# Reading a Nanobody Against a PIN Domain Nuclease

The target is a PIN domain nuclease, the toxin part of a bacterial toxin-antitoxin system. PIN domains are best known for cutting RNA. The binder is a nanobody, a single antibody domain that grips with three variable loops, CDR1 to CDR3. Every structure and every binding effect described here is computed; none has been measured.

Target sequence: MNILLDTHILIWSIVDPDQIPKPILNKIEDSGNKVYVSYITLWEIALKQSIGKLDLKGFDIKDLPDFCIQQGFEFISLESSDSLGISNLPSKENHRDPFDRMLIVQAKNRDYFFASVDEKMDQYRADGLKLLNS

Starting nanobody: QVQLQESGGGLVQAGGSLRLSCAAAGRTDDIVISGWFRQAPGKEREFVGTMLYSIRKTYYADSVKGRFIISRDNAKNTVYLQMNSLKPEDTAVYYCAALERMVDDLDDWSYWGQGTQVTVSS

Predicted starting complex, target first:
Amino acid sequence: MNILLDTHILIWSIVDPDQIPKPILNKIEDSGNKVYVSYITLWEIALKQSIGKLDLKGFDIKDLPDFCIQQGFEFISLESSDSLGISNLPSKENHRDPFDRMLIVQAKNRDYFFASVDEKMDQYRADGLKLLNS
Amino acid sequence: QVQLQESGGGLVQAGGSLRLSCAAAGRTDDIVISGWFRQAPGKEREFVGTMLYSIRKTYYADSVKGRFIISRDNAKNTVYLQMNSLKPEDTAVYYCAALERMVDDLDDWSYWGQGTQVTVSS
């Protein structure tokens, strides 16, 4: 299967993979699956660190690309259909994070499974989002 | 609960070396990151370096890169800071810190040591 990671799953894979629920971790580590990381996630990490909203405990974000390659993760870039597709993603009153919403659109556009532990993601199933391990 | 205790501080001449130890006691199995910080008088506490256990990588502040080396002895539950080519500006109280697995958002370090004084004379 093709799996897109949310930002928290990527951060946990660096800091403590055991924080990732075993069903998700097993899918990520299965060599039969393709695991993707969006450049939107790299942008989110860099932005939040620069404004003091994310502390990676000394991890150098310049190492993110090499870390992802070493894990066998592949990158996806932003296409115009991704950027414009957010206009068709219904608003959710309890979920407004623009980074998460962009990742949801990217997963939908590519028919990827989305790896996340955020329970708010379940509401996007009605919009065609495929969630990992459910 | 984890308790951290630094040792190995002291007076050393510029250009000299010193090795600090951070001994961890208690339930240490869930420690996933170790860090070193320092605070000079009248200054804010600053990052020195970190060891991320899962990826086996160390990271350092620019001011100490190439001079300081973090290592770990799992059998002794001890993390070391090897400080080489010491300069007077390295004079500070050095603190070790540990991050426990159960921290959801990486906002704070879970445990801190009491500190050990390092003084580098010219």

Residues are counted straight along each chain, not by an antibody scheme. The site on the target combines a mostly helical stretch, from H8 to Q19, with a loop from D55 to D60, and D63 and F67 lie close by. It is a mixed surface: greasy at I14, V15, F59 and F67, acidic at D16, D18 and D63, and basic at K57.

In the starting model, the binder's CDR2 lies over the greasy part and the 55–60 loop. Its CDR3 reaches both the acidic end and K57, while V32 and I33 of CDR1 add contacts at D16 and K57. Each candidate below edits the parent, meaning the best design so far.

## 1. S54L with R101L

What happens when two polar side chains both become leucine? In the parent, S54 in CDR2 hydrogen-bonds to the backbone of the target's I14 and V15 and rests on P17. R101 in CDR3 forms salt bridges with the target's D16 and D18. The pair is predicted to impair binding severely, so the parent stays. The model offers no trustworthy placement for either leucine. One likely reason is that leucine at 101 gives the acidic D16 neither a charge nor a hydrogen bond.

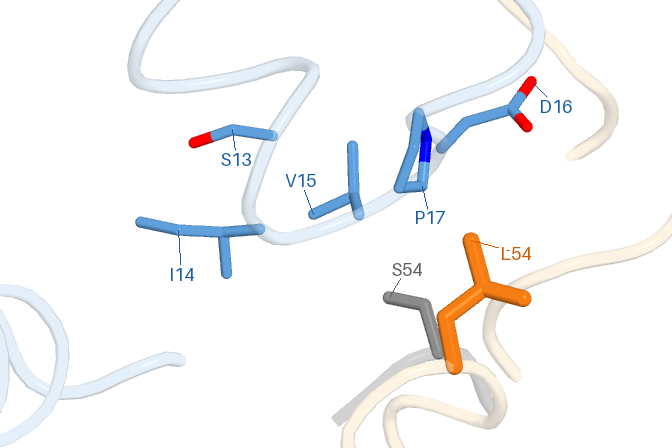
S54L up close, with the old side chain gray, the new one orange, and the target's S13, I14, V15, D16 and P17 in blue. These views use one predicted model apiece and draw its polar contacts as dashes; a bond that most other predictions lack is treated as absent in the text.

## 2. L99F with L106P

Can CDR3 take a ring at one position and a proline at another? In the parent, L99 packs against the target's K57. L106 sits against V15, and its backbone hydrogen-bonds to K57. Together these edits are expected to hurt binding badly, and the parent is kept. The new contacts can't be read with any confidence. Proline stiffens the chain, which may disturb the backbone bond at 106, though the pair leaves the blame unassigned.

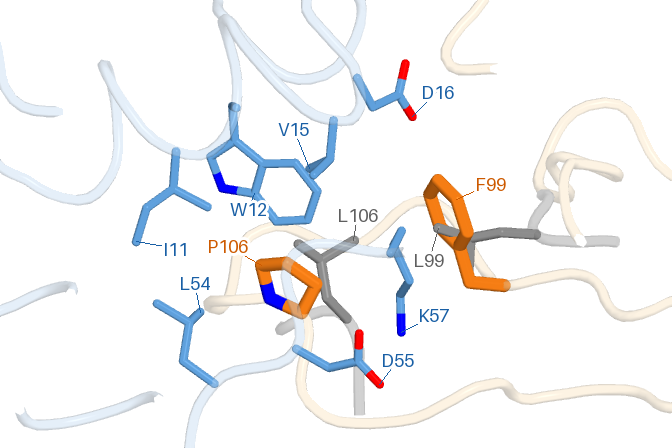
L106P and L99F near the target's W12, V15, D55 and K57.

## 3. M102G with D105G

What do two glycines do in the same loop? The binder's M102 only grazes the target's Q19, and D105 has no steady contact at all. This candidate is predicted to improve binding, and it becomes the parent. G102 now makes a backbone hydrogen bond to Q19, G105 lightly meets W12, and the neighboring L106 gains packing on K57. Perhaps the smaller residues let the loop settle closer, but the two edits can't be separated.

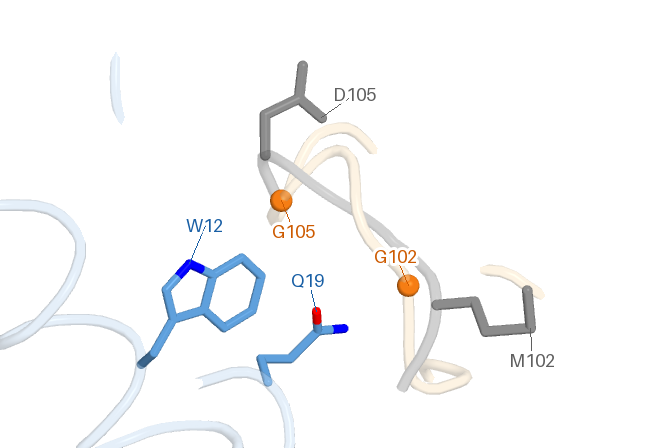
M102G and D105G beside the target's W12 and Q19.

## 4. I33R with T50I

Suppose a greasy residue becomes charged while a polar one becomes greasy. I33 in CDR1 packs on the target's V15 and K57. T50 in CDR2 hydrogen-bonds to the backbone of K57 and also touches G58. The swap is expected to hurt a great deal, so the parent carries on unchanged. No reliable pose emerges. An arginine at 33 would probably bring positive charge toward the target's own positive K57, an unfavorable pairing.

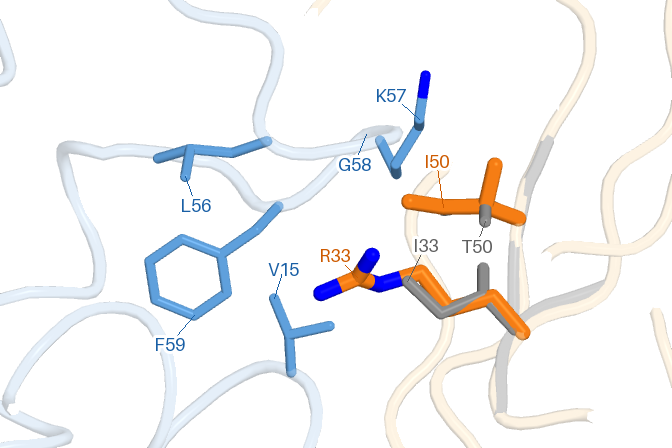
I33R and T50I, laid onto the parent's pose, near the target's V15, K57, G58 and F59.

## 5. L106F with D107L

Would more greasy bulk help the middle of CDR3? L106 packs on the target's V15, D55, L56 and K57, and its backbone bonds to K57. Next to it, D107 makes only slight contact with K57. Binding is predicted to be strongly impaired, and the parent holds its place. F106 keeps the backbone bond but now packs on I11 and V15, while L107 leans on K53 and L54. D108 gains a backbone bond to K57, and I33 loses V15. Part of the cost may be the lost negative charge of D107 near a lysine.

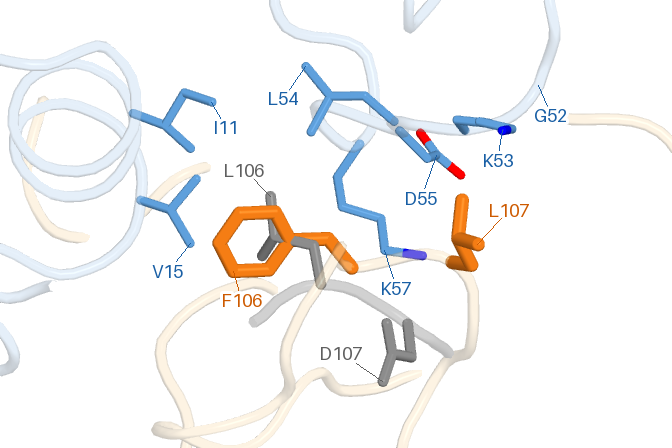
L106F and D107L near the target's I11, V15, K53, L54 and K57.

## 6. I33P with S54Y

How much do a rigid residue in CDR1 and a large one in CDR2 change? I33 packs on the target's V15 and K57; S54 bonds to the backbone of I14 and V15 and rests on P17. This candidate is predicted to bind much more weakly, and the parent remains. Neither new side chain can be placed with confidence. Tyrosine is far larger than serine, so crowding at 54 is a plausible cause, but I33P may share in the loss.

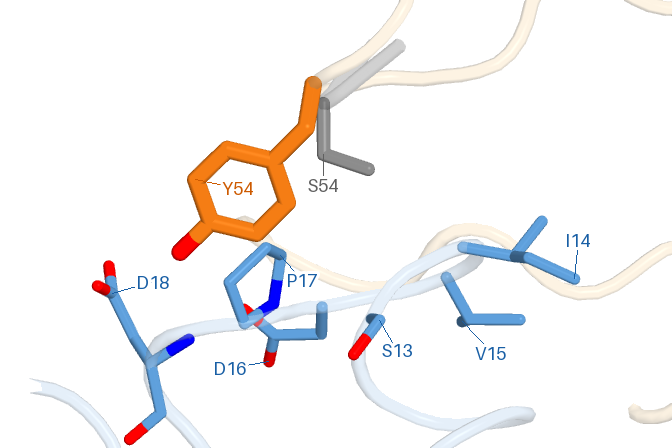
S54Y, laid onto the parent's pose, near the target's I14, V15 and P17.

## 7. S54R with I55V

What if position 54 takes a long charged side chain while its neighbor is trimmed? S54 has the contacts just described, and I55 packs on the target's I14, F59 and F67. The pair is expected to hurt badly, leaving the parent in place. The model gives no dependable view of the new contacts. Arginine, like leucine and tyrosine before it, is much bigger than serine, which again suggests limited room. Valine also fills less space than isoleucine.

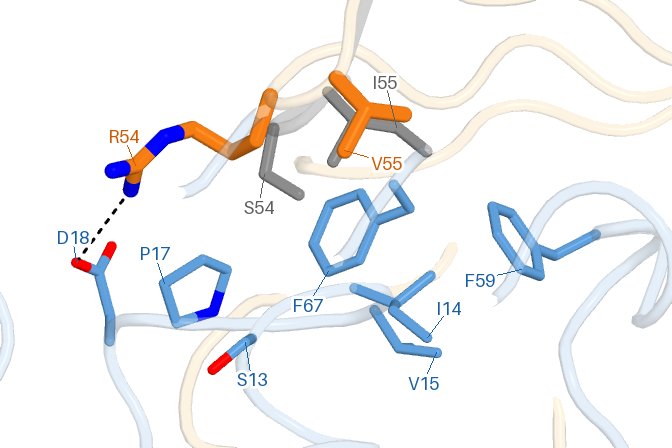
S54R and I55V near the target's I14, P17, F59 and F67.

## 8. S54A with R101T

Now both polar positions shrink: what is lost? S54 stands to give up its hydrogen bonds to the backbone of I14 and V15. R101 stands to give up its salt bridges with the target's D16 and D18. The candidate is nevertheless predicted to improve binding, and it becomes the parent. A54 still rests on P17, and T101 hydrogen-bonds to D16, while L106 no longer packs on L56. The contacts don't explain the gain, since more are lost than made. Alanine's small size does fit the idea of a tight spot at 54.

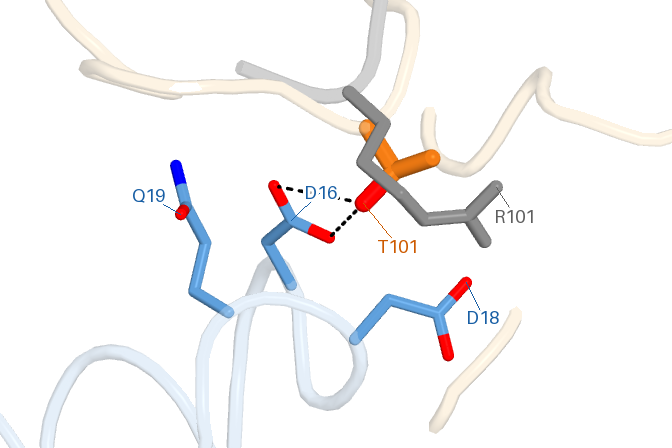
R101T near the target's D16, D18 and Q19.

## 9. K57R with L99Q

Does it matter if one basic residue replaces another while a greasy one turns polar? The binder's K57, in CDR2, barely reaches the target's D63. L99 packs on the target's own K57. The two edits are predicted to impair binding heavily, so they are dropped. No clear pose is available to compare. K57R keeps the positive charge, so the loss of greasy packing at 99 is the likelier problem, though this is not isolated.

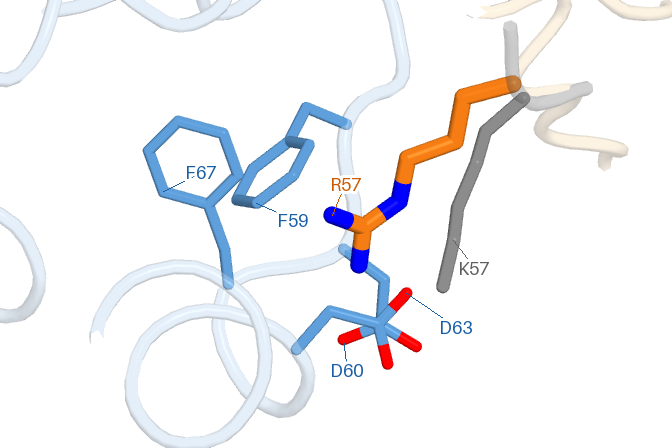
K57R, laid onto the parent's pose, near the target's F59, D60 and D63.

## 10. Y59M

Here one edit stands alone: can methionine do tyrosine's work? Y59 in CDR2 packs on the target's G58, F59 and D60 and hydrogen-bonds to D63. Changing it is expected to hurt greatly, and the parent keeps its tyrosine. The methionine has no well-defined placement. It has neither an aromatic ring nor a hydroxyl, so the bond to D63 is probably missed. With nothing else altered, the predicted loss belongs to this edit.

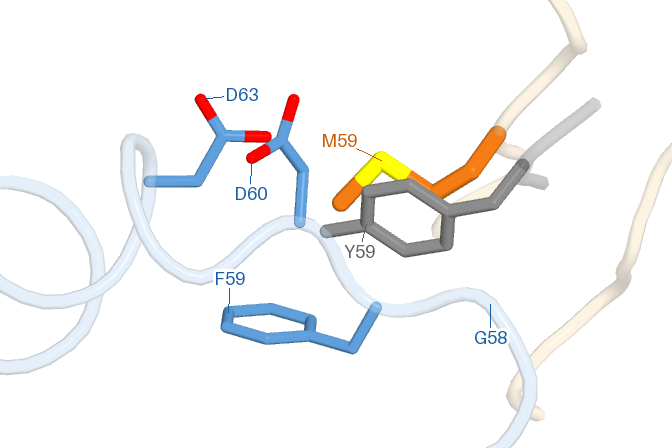
Y59M near the target's G58, F59, D60 and D63.

## 11. I33L with T101V

How fine is the tolerance for near look-alikes? Leucine is as greasy as isoleucine, and valine is close to threonine in size. I33 packs on the target's V15 and K57; T101 hydrogen-bonds to D16. Even so, binding is predicted to suffer a large loss, and the parent stands. The interface can't be modelled with confidence. Valine can't make a side-chain hydrogen bond to D16, which may matter most, but the effect of I33L remains unknown.

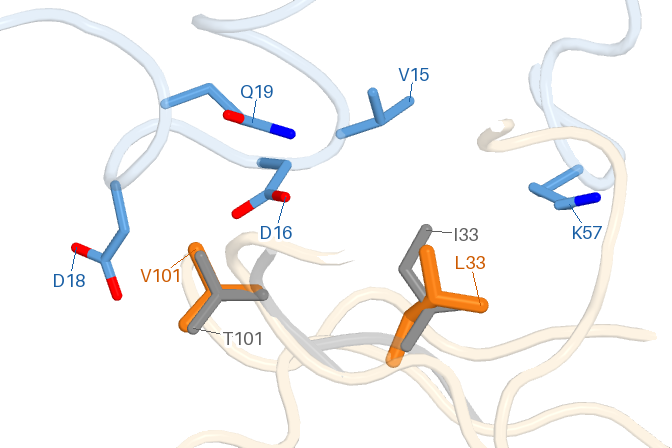
T101V and I33L, laid onto the parent's pose, near the target's V15, D16, Q19 and K57.

## 12. Y59H with D108Q

If methionine is no stand-in for Y59, what about a residue that is both aromatic and polar? Y59 has the same contacts as before, and D108 in CDR3 lies just within reach of the target's K57. This candidate, too, is expected to hurt severely, and the parent goes forward. Its contacts remain unresolved. Histidine is smaller than tyrosine and may not fill the same space, while D108Q also removes a negative charge near a lysine.

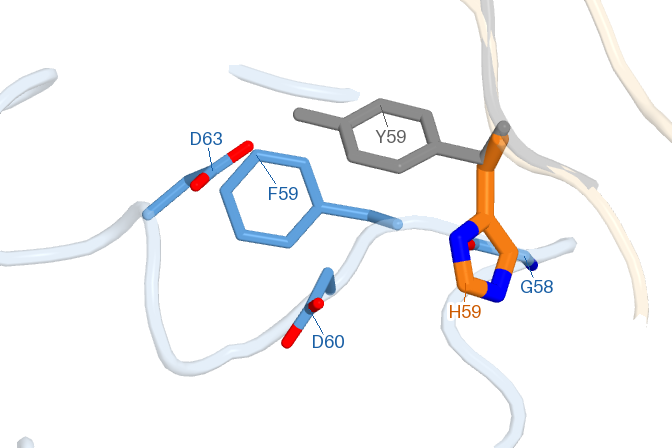
Y59H, laid onto the parent's pose, near the target's G58, F59, D60 and D63.

## 13. W109P

What does the tryptophan near the end of CDR3 contribute? W109 packs on the target's K57, and here it alone is replaced. The edit is predicted to impair binding by a wide margin, so W109 stays in the parent. The model finds no convincing arrangement for P109. Proline lacks the broad aromatic surface that covers the lysine, which probably accounts for at least part of the loss.

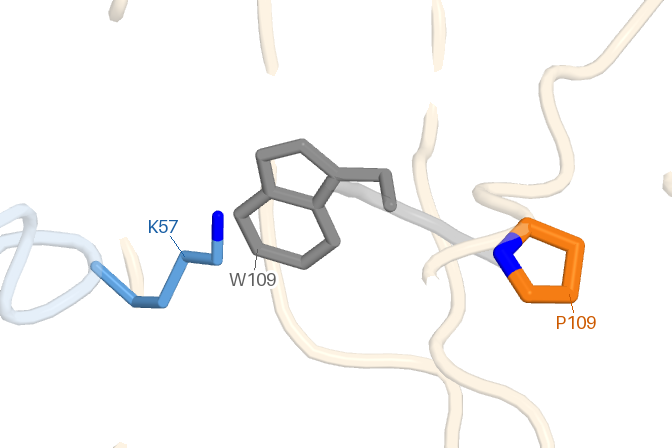
W109P, laid onto the parent's pose, near the target's K57.

## 14. I55W with T101R

Can a much larger ring at 55 reach further, with arginine back at 101? I55 packs on the target's I14, F59 and F67, and T101 hydrogen-bonds to D16. Binding is predicted to fall sharply, and the parent is retained. Yet the contacts look rich. W55 bonds to the backbone of S13 and I14 and packs on P17, F67 and Q71. R101 regains its salt bridges with D16 and D18, L106 meets L56, and D107 adds a backbone bond to K57. W55 no longer packs on F59, but the contacts as a whole don't explain so large a drop.

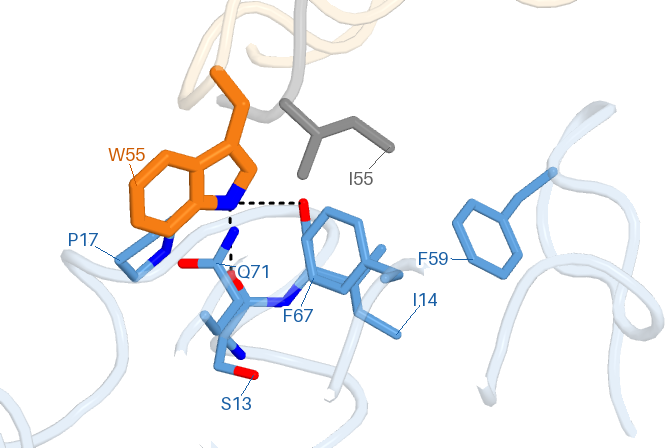
I55W near the target's I14, P17, F59, F67 and Q71.

## 15. L52N with T101R

What if the arginine returns alongside a polar residue at 52? L52 in CDR2 packs on the target's F59, and T101 bonds to D16. The combination is expected to hurt strongly, so neither edit is kept. The model commits to no pose. Asparagine is polar and a poor match for greasy F59, a likely reason, although T101R can't be cleared.

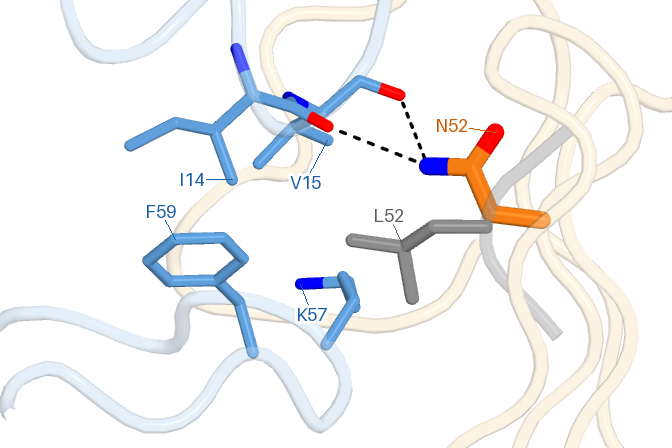
L52N near the target's I14, V15, K57 and F59.

## 16. L52F

And if position 52 stays greasy but gains a ring? L52 touches only the target's F59, and nothing else is edited. The change is predicted to improve binding, and F52 enters the parent. It now packs on I14 and K57 as well as F59, and D107 gains a backbone bond to K57. The larger aromatic side chain probably covers more of the greasy surface.

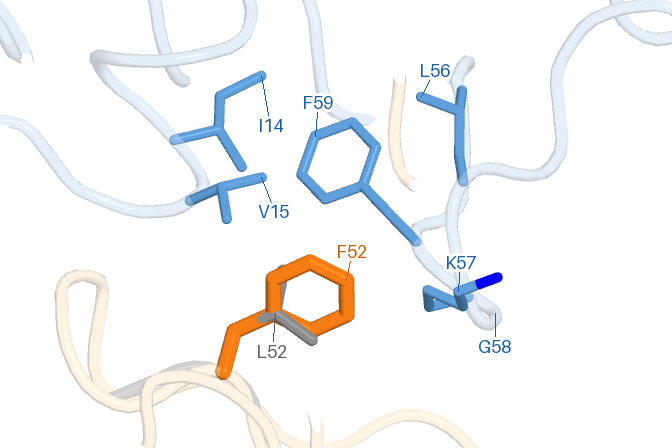
L52F near the target's I14, K57 and F59.

## 17. F52Y with K57S

Does a hydroxyl on that new ring add anything, with the binder's K57 cut to serine? F52 packs on the target's I14, K57 and F59, while the binder's K57 has no steady contact. Together the edits are predicted to impair binding greatly, and the parent keeps F52 and K57. Y52 retains the old contacts, adds V15 and bonds to the backbone of L56; S57 still touches nothing steadily. The contacts give no explanation for the loss.

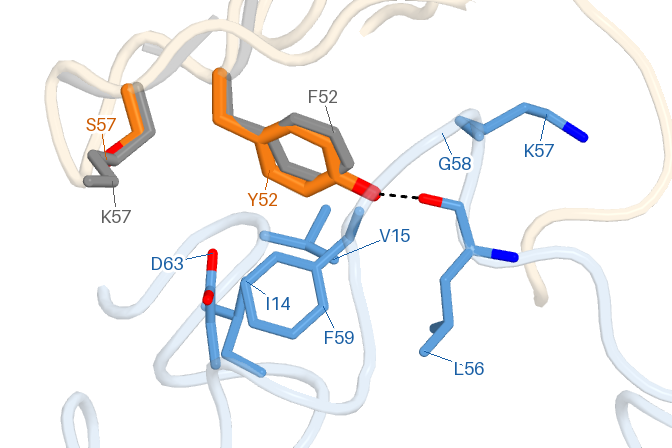
F52Y and K57S near the target's I14, V15, L56, K57 and F59.

## What this target wants from a binder

The best design is therefore the parent left standing, with L52F, S54A, R101T, M102G and D105G. It is predicted to bind far better than the starting nanobody.

Final nanobody: QVQLQESGGGLVQAGGSLRLSCAAAGRTDDIVISGWFRQAPGKEREFVGTMFYAIRKTYYADSVKGRFIISRDNAKNTVYLQMNSLKPEDTAVYYCAALETGVDGLDDWSYWGQGTQVTVSS

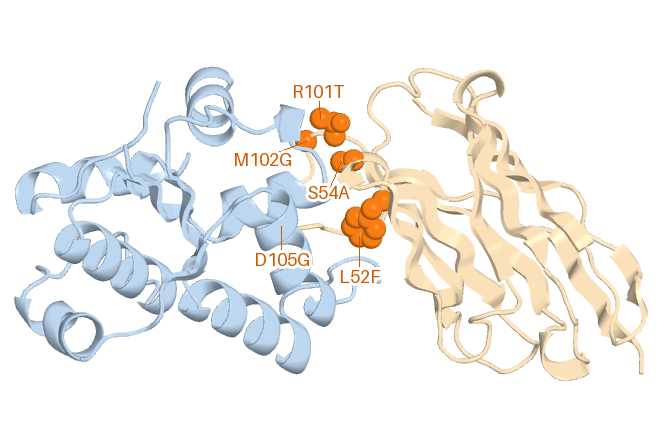
The whole final complex, with the target pale blue, the binder pale orange, and the side chains that differ from the start as orange spheres.

The clearest lessons come from edits made alone. The predictions favor a large, greasy aromatic at 52, facing I14, K57 and F59 of the target. They favor tyrosine at 59, beside G58 to D60 and bonded to D63, and tryptophan at 109, over K57.

Other lessons come from pairs and deserve more doubt. Position 54, next to P17, seems to want a small side chain: alanine came with a predicted gain, while leucine, tyrosine and arginine all came with large losses. Position 101 seems to want a polar partner for D16. Threonine is in the best design, leucine and valine appeared only in losing pairs, and arginine served in the earlier parents but did not help when it returned. Glycines at 102 and 105 are favored together.

Isoleucine at 33 and 55, threonine at 50, and leucine at 99 and 106 are best left alone, since every pair that changed them was predicted to do much worse. The same caution covers the binder's K57, D107 and D108, whose own contacts are few.

What should a designer avoid? The predictions speak against bulk at 54, against losing the ring at 59 or 109, and against trusting contact counts. Two candidates with rich contacts were predicted to fare far worse, and one that gave up salt bridges was predicted to do better.